# Antibody mutations against the molybdopterin synthase catalytic subunit

The target is the molybdopterin synthase catalytic subunit (residues unprefixed): MKLSLDKLIEKIKMHPEIGMIACHLGIVRGYSKSGEPIKYLKVKYNRRALIEIVNDLKRKPGIKEILVEIAEGERQIGEWIMVVLVAGDTREHTFLVLQQLVDLIKKKVTEKEEY

The starting antibody Fv (heavy chain H:, light chain L:, each numbered sequentially): VH: EVQLVESGGGLVQPGGSLRLSCAASGFTFSDHFMNWVRQAPGKGLEWVGEINGLVLVSTTHYAESVKGRFTISRDDSKNSLYLQMNSLKTEDTAVYYCARLVFLPRPEGGGAVFFDPWGQGTTVTVSS VL: DIVMTQTPLSLSVTPGQPASISCKSSQSLVNLYGHTLLNWVLQKPGQSPQRLIYEVSNRASGVPDRFSGSGSGTDFTLKISRVEAEDVGVYYCMQVDNDITFGQGTKLEIK

Modelled complex:
Amino acid sequence: MKLSLDKLIEKIKMHPEIGMIACHLGIVRGYSKSGEPIKYLKVKYNRRALIEIVNDLKRKPGIKEILVEIAEGERQIGEWIMVVLVAGDTREHTFLVLQQLVDLIKKKVTEKEEY
Amino acid sequence: EVQLVESGGGLVQPGGSLRLSCAASGFTFSDHFMNWVRQAPGKGLEWVGEINGLVLVSTTHYAESVKGRFTISRDDSKNSLYLQMNSLKTEDTAVYYCARLVFLPRPEGGGAVFFDPWGQGTTVTVSS
Amino acid sequence: DIVMTQTPLSLSVTPGQPASISCKSSQSLVNLYGHTLLNWVLQKPGQSPQRLIYEVSNRASGVPDRFSGSGSGTDFTLKISRVEAEDVGVYYCMQVDNDITFGQGTKLEIK
């Protein structure tokens, strides 16, 4: 699947209170956290966990929209794994939620097998 | 009132194709994940697949028994859900239901997930 | 896939007597918020399925209080305190984690 950030941003329902859109784009690195070389990843994720986390974080102060896209299956070095967009009123509110959301997705939503 | 109405069932030969429709009314269709569930004669309920709503990027997921043969799609402008069935087998004979997935949030976070409503079903018979 | 196993598959009950249906999952149904994504669905004769109980123990609107659900983790029970004629049908447990699966169904009949 080819990623198009313009198309993803177009899906965000614009709201007069939106002051920014923050983006996290997760990419496959050529090495693991321990520094070992990686050839590719296999990715899967739990859809119910993602729905719950997104809905919870959308209720945080200043958050207007959240859009997430996660690539499943075999992912090669340099390919994207996830795109997270958070539209909020201010930088403080938006970056905080983006960080919380990405951390929760990595810990509780995705499973990655390095090869 | 919230309603789901399936249509498009009928008799088809093995190897054939058929397209089912589910017309939705009484709710904001684009906000909801939608599902197909089938029931073979005298048998239990079997999940066929799901298509995401607009809250997340729309993707489709399928039971192993139908992967590669069935395709779920939606047209939010028409409040319609579709099931394209190809390479049909006699074991695909069933009543096919569409169902709306509901997420009921809780104050403490997370929420309940369930099907409500179900349609009345449309019958597919795959036979020589 | 999560496998859902119901027992018994068939029940024949004298009106006014209790009924109990067991459902076991092959893995825990508890989500990240501590909620258990286990539902019960009823299909009355000649009708479409309808929701009965959601999240283990919550009765859907219009469901009489003689129906109760309980359980945790992997073991769940649906109880009817006094079976009535209108309770005839097939009861399915259903899990909704990621891919959705149903138990085999328990057919409830009146003696």

All structures and affinity changes here are computational predictions, not measurements.

Mutant 1. L:N98E replaces a CDR-L3 asparagine that rests against N46 and hydrogen-bonds with R47 and R48. Predicted affinity decreases sharply from the starting design, which remains the reference. No reliable pose emerges, but the longer, charged glutamate probably cannot reproduce asparagine's bond to the R47 backbone.

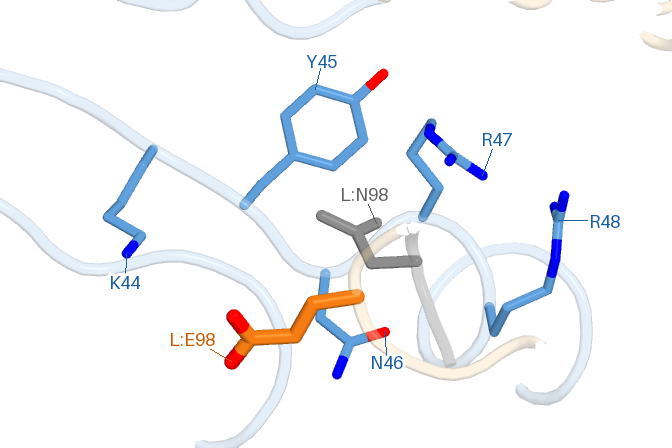
L:N98E beside N46, R47 and R48, with the old side chain gray, the new one orange and target residues blue. Here and below, any dashes link polar atoms that lie close in one sampled model; the text follows the consensus of the predictions, so the two can differ.

Mutant 2. L:N31G + L:D97P alters hydrogen-bond partners of E52 and N46, in CDR-L1 and CDR-L3 respectively. Predicted affinity is essentially unchanged, and the reference stays. Both new residues only graze the target, though a new bond from the L:L32 backbone to E52 may compensate.

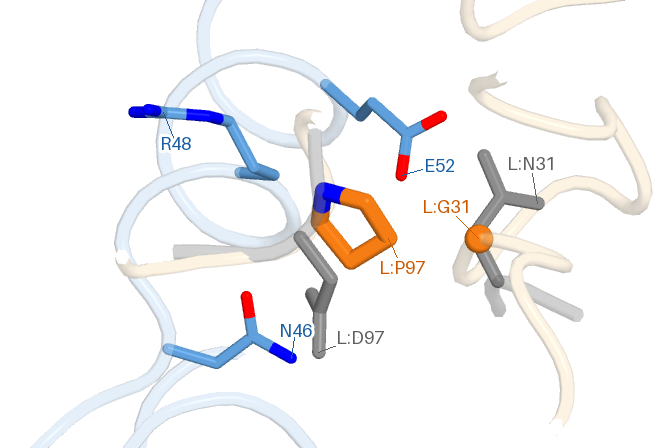
L:N31G + L:D97P with N46, R48 and E52.

Mutant 3. H:E50D + H:L56V shortens two CDR-H2 residues: a glutamate salt-bridged to R47 and R48, and a leucine lying against L50. There is a large decrease in predicted affinity, and the pair is dropped. The model cannot place this mutant with confidence. Aspartate may fall short of the arginines, but the valine could also be responsible.

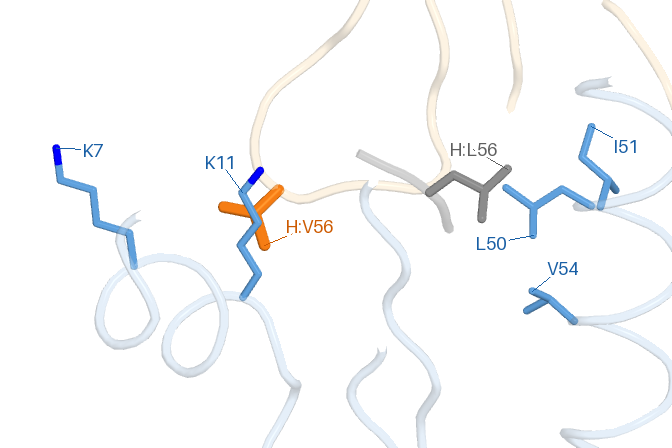
H:L56V overlaid on the reference pose, near L50, I51 and V54.

Mutant 4. L:V96W + L:D99Y puts aromatics in CDR-L3, where the valine's backbone bonds to R48 and the aspartate pairs with R47. Predicted affinity holds about level, so neither is kept. Tryptophan retains the backbone bond and packs against R48 and I51. That may offset the loss of two salt bridges, L:D99 to R47 and H:E50 to R48.

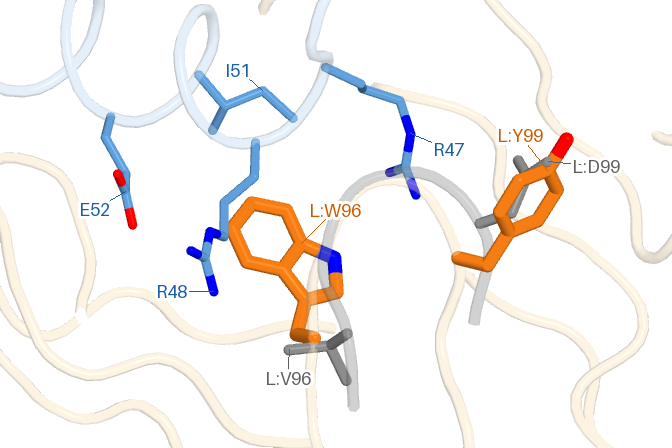
L:V96W + L:D99Y with R47, R48, I51 and E52.

Mutant 5. H:R106Y + H:V113F changes a CDR-H3 arginine that only brushes R59 and a valine with no lasting target contact. Predicted affinity increases greatly, making this the reference. H:F113 lies against R48, I51 and E52, while backbone hydrogen bonds link H:Y106 and H:P107 to R59, and H:G111 to E52. Covering the helix with a ring and removing a positive charge near R59 could both help; their shares cannot be separated.

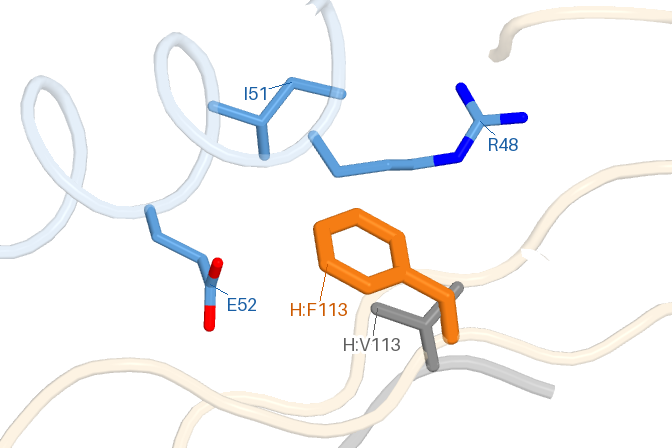
H:V113F with R48, I51 and E52.

Mutant 6. H:F33Y + L:D97G modifies a CDR-H1 ring touching R47 and I51 and removes a side chain bonded to N46. With little change in predicted affinity, the reference stands. Tyrosine keeps the ring's contacts and the glycine backbone bonds to R48, suggesting that neither the added hydroxyl nor the lost carboxylate matters much.

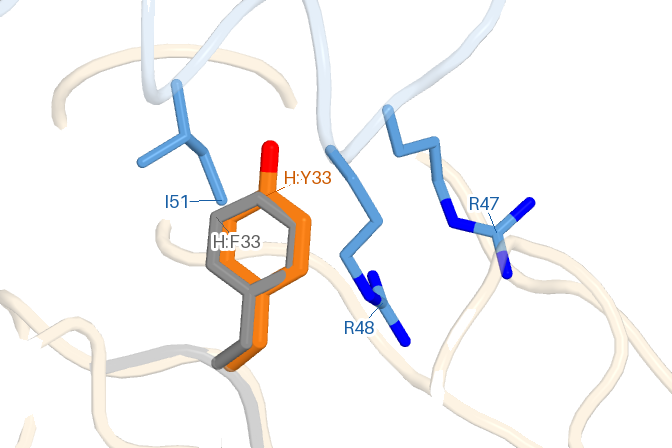
H:F33Y with R47, R48 and I51.

Mutant 7. H:F103M + L:N98S replaces the CDR-H3 ring on I51, E52 and N55, along with the asparagine bonded to Y45, R47 and R48. Predicted affinity decreases, and both are discarded. Methionine loses I51, and serine hardly reaches the arginines. Losing the asparagine's hydrogen bonds is a likely cause, consistent with mutant 1, though reduced packing may contribute.

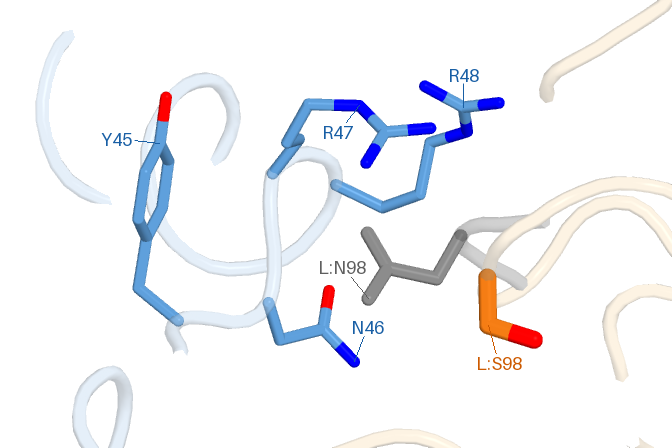
L:N98S with Y45, N46, R47 and R48.

Mutant 8. H:V57A trims a CDR-H2 valine that sits against E69. Predicted affinity increases, and this becomes the reference. Alanine still touches E69 and adds a backbone bond to K11, while H:L54, H:L56 and H:T59 gain contact with K11, I51 and E69 respectively. The smaller side chain probably lets the loop settle closer.

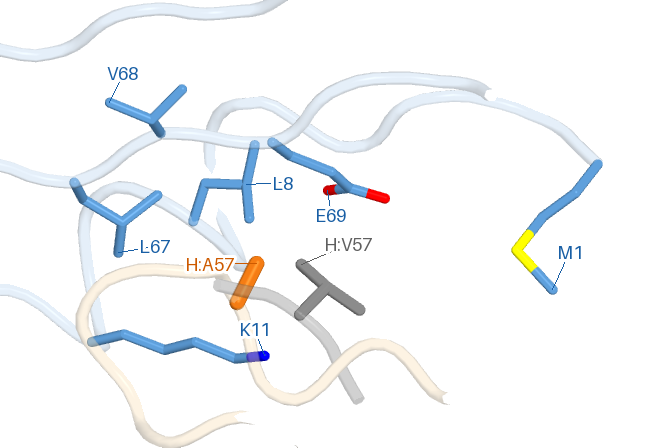
H:V57A with K11, V68 and E69.

Mutant 9. H:L54W + H:V55Y enlarges a CDR-H2 leucine touching K11 and a valine bonded backbone to backbone with V68. Predicted affinity hardly moves, and the pair is set aside. The V68 bond survives, and tryptophan spreads over K11, I12, E65 and L67. Hydrogen bonds lost elsewhere, to R47 and R59, may cancel the extra packing.

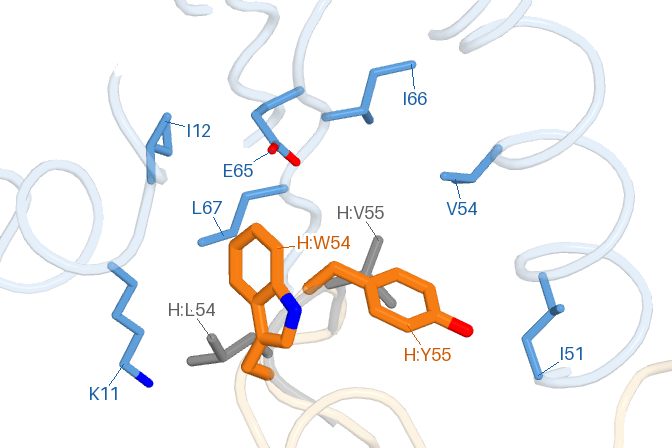
H:L54W + H:V55Y with K11, I12, E65 and L67.

Mutant 10. H:F33A + L:D99S removes a ring on I51 and a salt bridge to R47. Predicted affinity stays about the same, and the reference is retained. Neither new residue keeps steady contact with the target. H:V55 now meets I51 and V54, and the H:G110 backbone bonds to D56, so other loops may make up the difference.

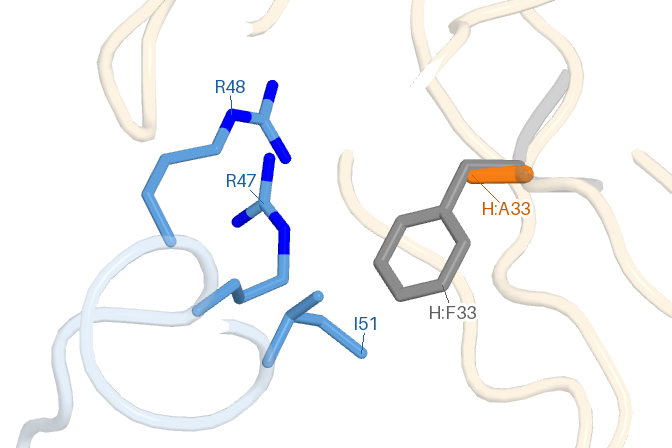
H:F33A with R47, R48 and I51.

Mutant 11. L:D97L replaces an aspartate that bonds to N46 through both side chain and backbone. Predicted affinity shows no clear change, leaving the reference in place. Leucine preserves the backbone bond, and the side-chain bond appears dispensable, as the proline and glycine mutants also suggest.

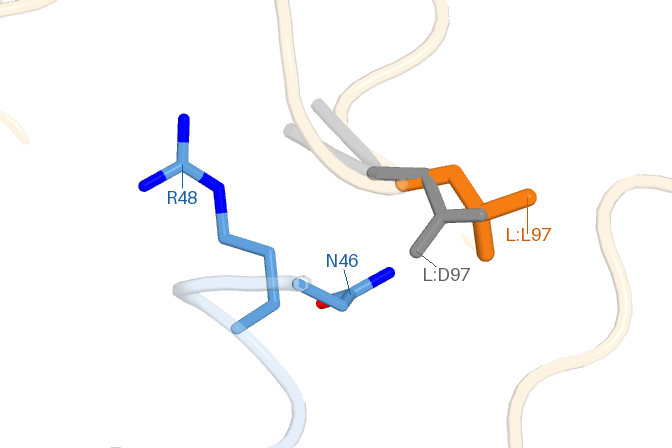
L:D97L with N46 and R48.

Mutant 12. H:F103Y + L:D97L adds a hydroxyl to the ring on I51, E52 and N55, and replaces the aspartate bonded to N46. Predicted affinity is roughly steady, so neither is adopted. Leucine behaves as before. Unlike methionine, tyrosine keeps all the phenylalanine's partners, suggesting that an aromatic ring suits this helix face.

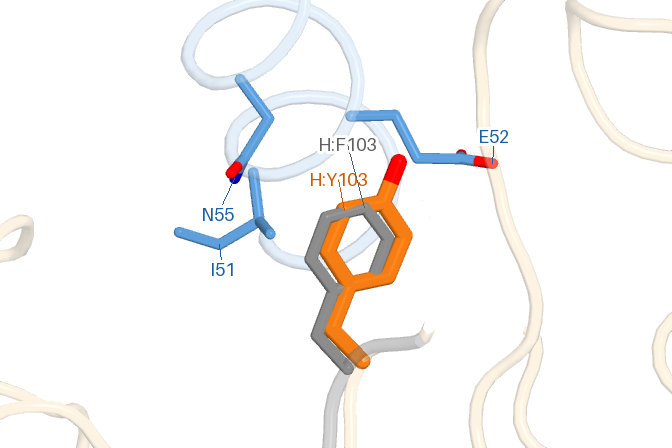
H:F103Y with I51, E52 and N55.

Mutant 13. H:A57G + L:D97L combines the same swap beside N46 with loss of the alanine contacting K11 and E69. The reference stays, as predicted affinity is about equal. Glycine only skims V68 and E69, but H:N52 and H:T59 gain hydrogen bonds to Y45, perhaps balancing the loss.

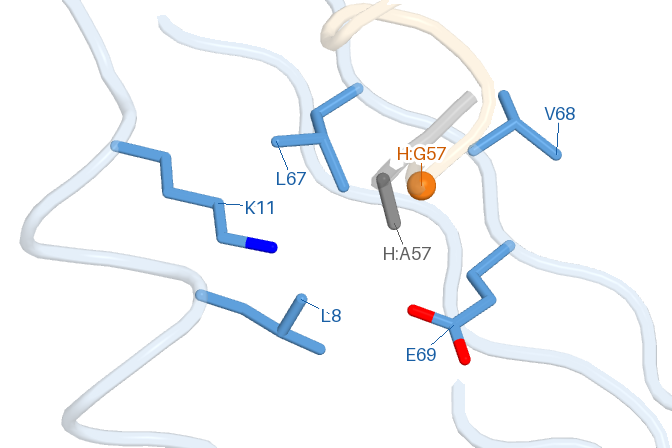
H:A57G with K11, V68 and E69.

Mutant 14. L:N31S + L:D99N alters a hydrogen-bond partner of E52 and a salt-bridge partner of R47. Predicted affinity is little affected, and the pair is not carried forward. Serine still bonds to E52 and asparagine hydrogen-bonds to R47, so neutral polar groups seem sufficient here.

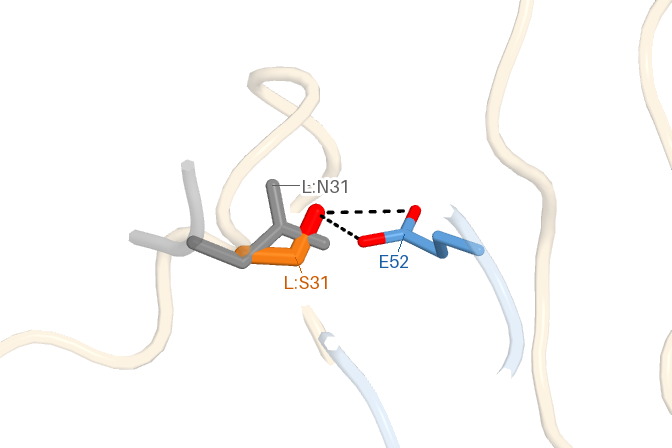
L:N31S with E52.

Mutant 15. H:G53P + L:D97L replaces a CDR-H2 glycine lacking steady target contact, together with the aspartate bonded to N46. Predicted affinity increases, and both enter the reference. Proline just brushes I51, and leucine keeps the backbone bond to N46. Since L:D97L alone is neutral, proline probably supplies the gain. New bonds from H:N52 and H:T59 to Y45 also occur in mutant 13, so contacts alone do not explain it; proline may stiffen the loop in a favorable shape.

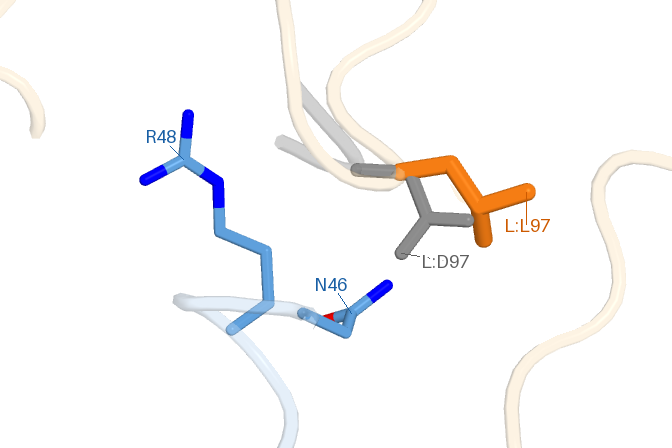
L:D97L in the double mutant, with N46 and R48.

Mutant 16. H:L56W enlarges the CDR-H2 leucine resting on L50 and I51. Predicted affinity decreases, so leucine stays. Tryptophan additionally reaches V54, but its neighbors lose their K11 packing, the V68 backbone bond and the H:T59 bond to Y45. Its bulk probably displaces the loop.

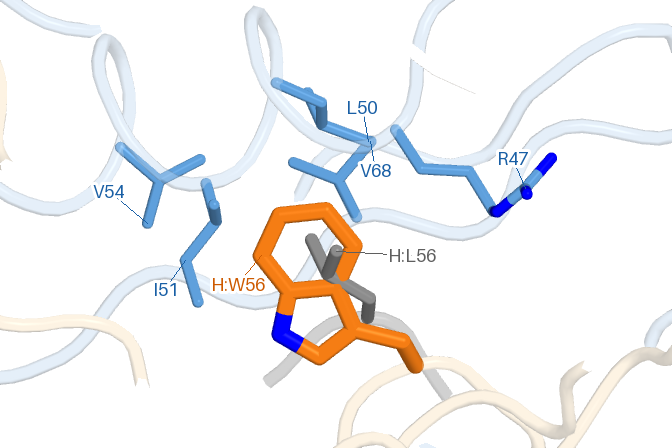
H:L56W with L50, I51, V54 and V68.

The best design is mutant 15, carrying H:G53P + H:V57A + H:R106Y + H:V113F + L:D97L, with predicted affinity far above the start: VH: EVQLVESGGGLVQPGGSLRLSCAASGFTFSDHFMNWVRQAPGKGLEWVGEINPLVLASTTHYAESVKGRFTISRDDSKNSLYLQMNSLKTEDTAVYYCARLVFLPYPEGGGAFFFDPWGQGTTVTVSS VL: DIVMTQTPLSLSVTPGQPASISCKSSQSLVNLYGHTLLNWVLQKPGQSPQRLIYEVSNRASGVPDRFSGSGSGTDFTLKISRVEAEDVGVYYCMQVLNDITFGQGTKLEIK

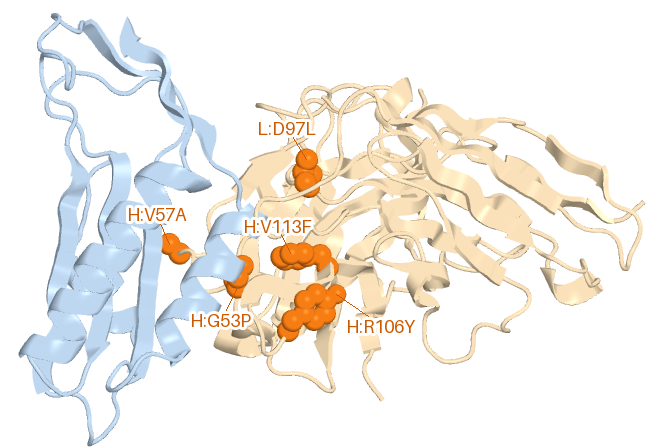
The final complex, with the target pale blue, the binder pale orange and side chains that differ from the start as orange spheres.

Against this target, the predictions favor aromatic rings at H:103 and H:113, covering the helix face formed by R48, I51, E52 and N55. The gain with H:F113 comes jointly with tyrosine replacing arginine at H:106. Around Y45 to R48 they favor precise polar contacts: asparagine at L:98 for the target's backbone, and probably glutamate at H:50 for both arginines. CDR-H2 fares best with proline at H:53, leucine at H:56 and a small residue at H:57, alongside the H:V55 backbone bond to V68.

The predictions argue against replacing L:N98, shortening H:E50 and H:L56 together, or putting tryptophan at H:56. Positions H:33, L:31, L:97 and L:99 tolerate varied side chains in the combinations tried, while extra bulk at H:54, H:55 or L:96 brings no clear predicted gain.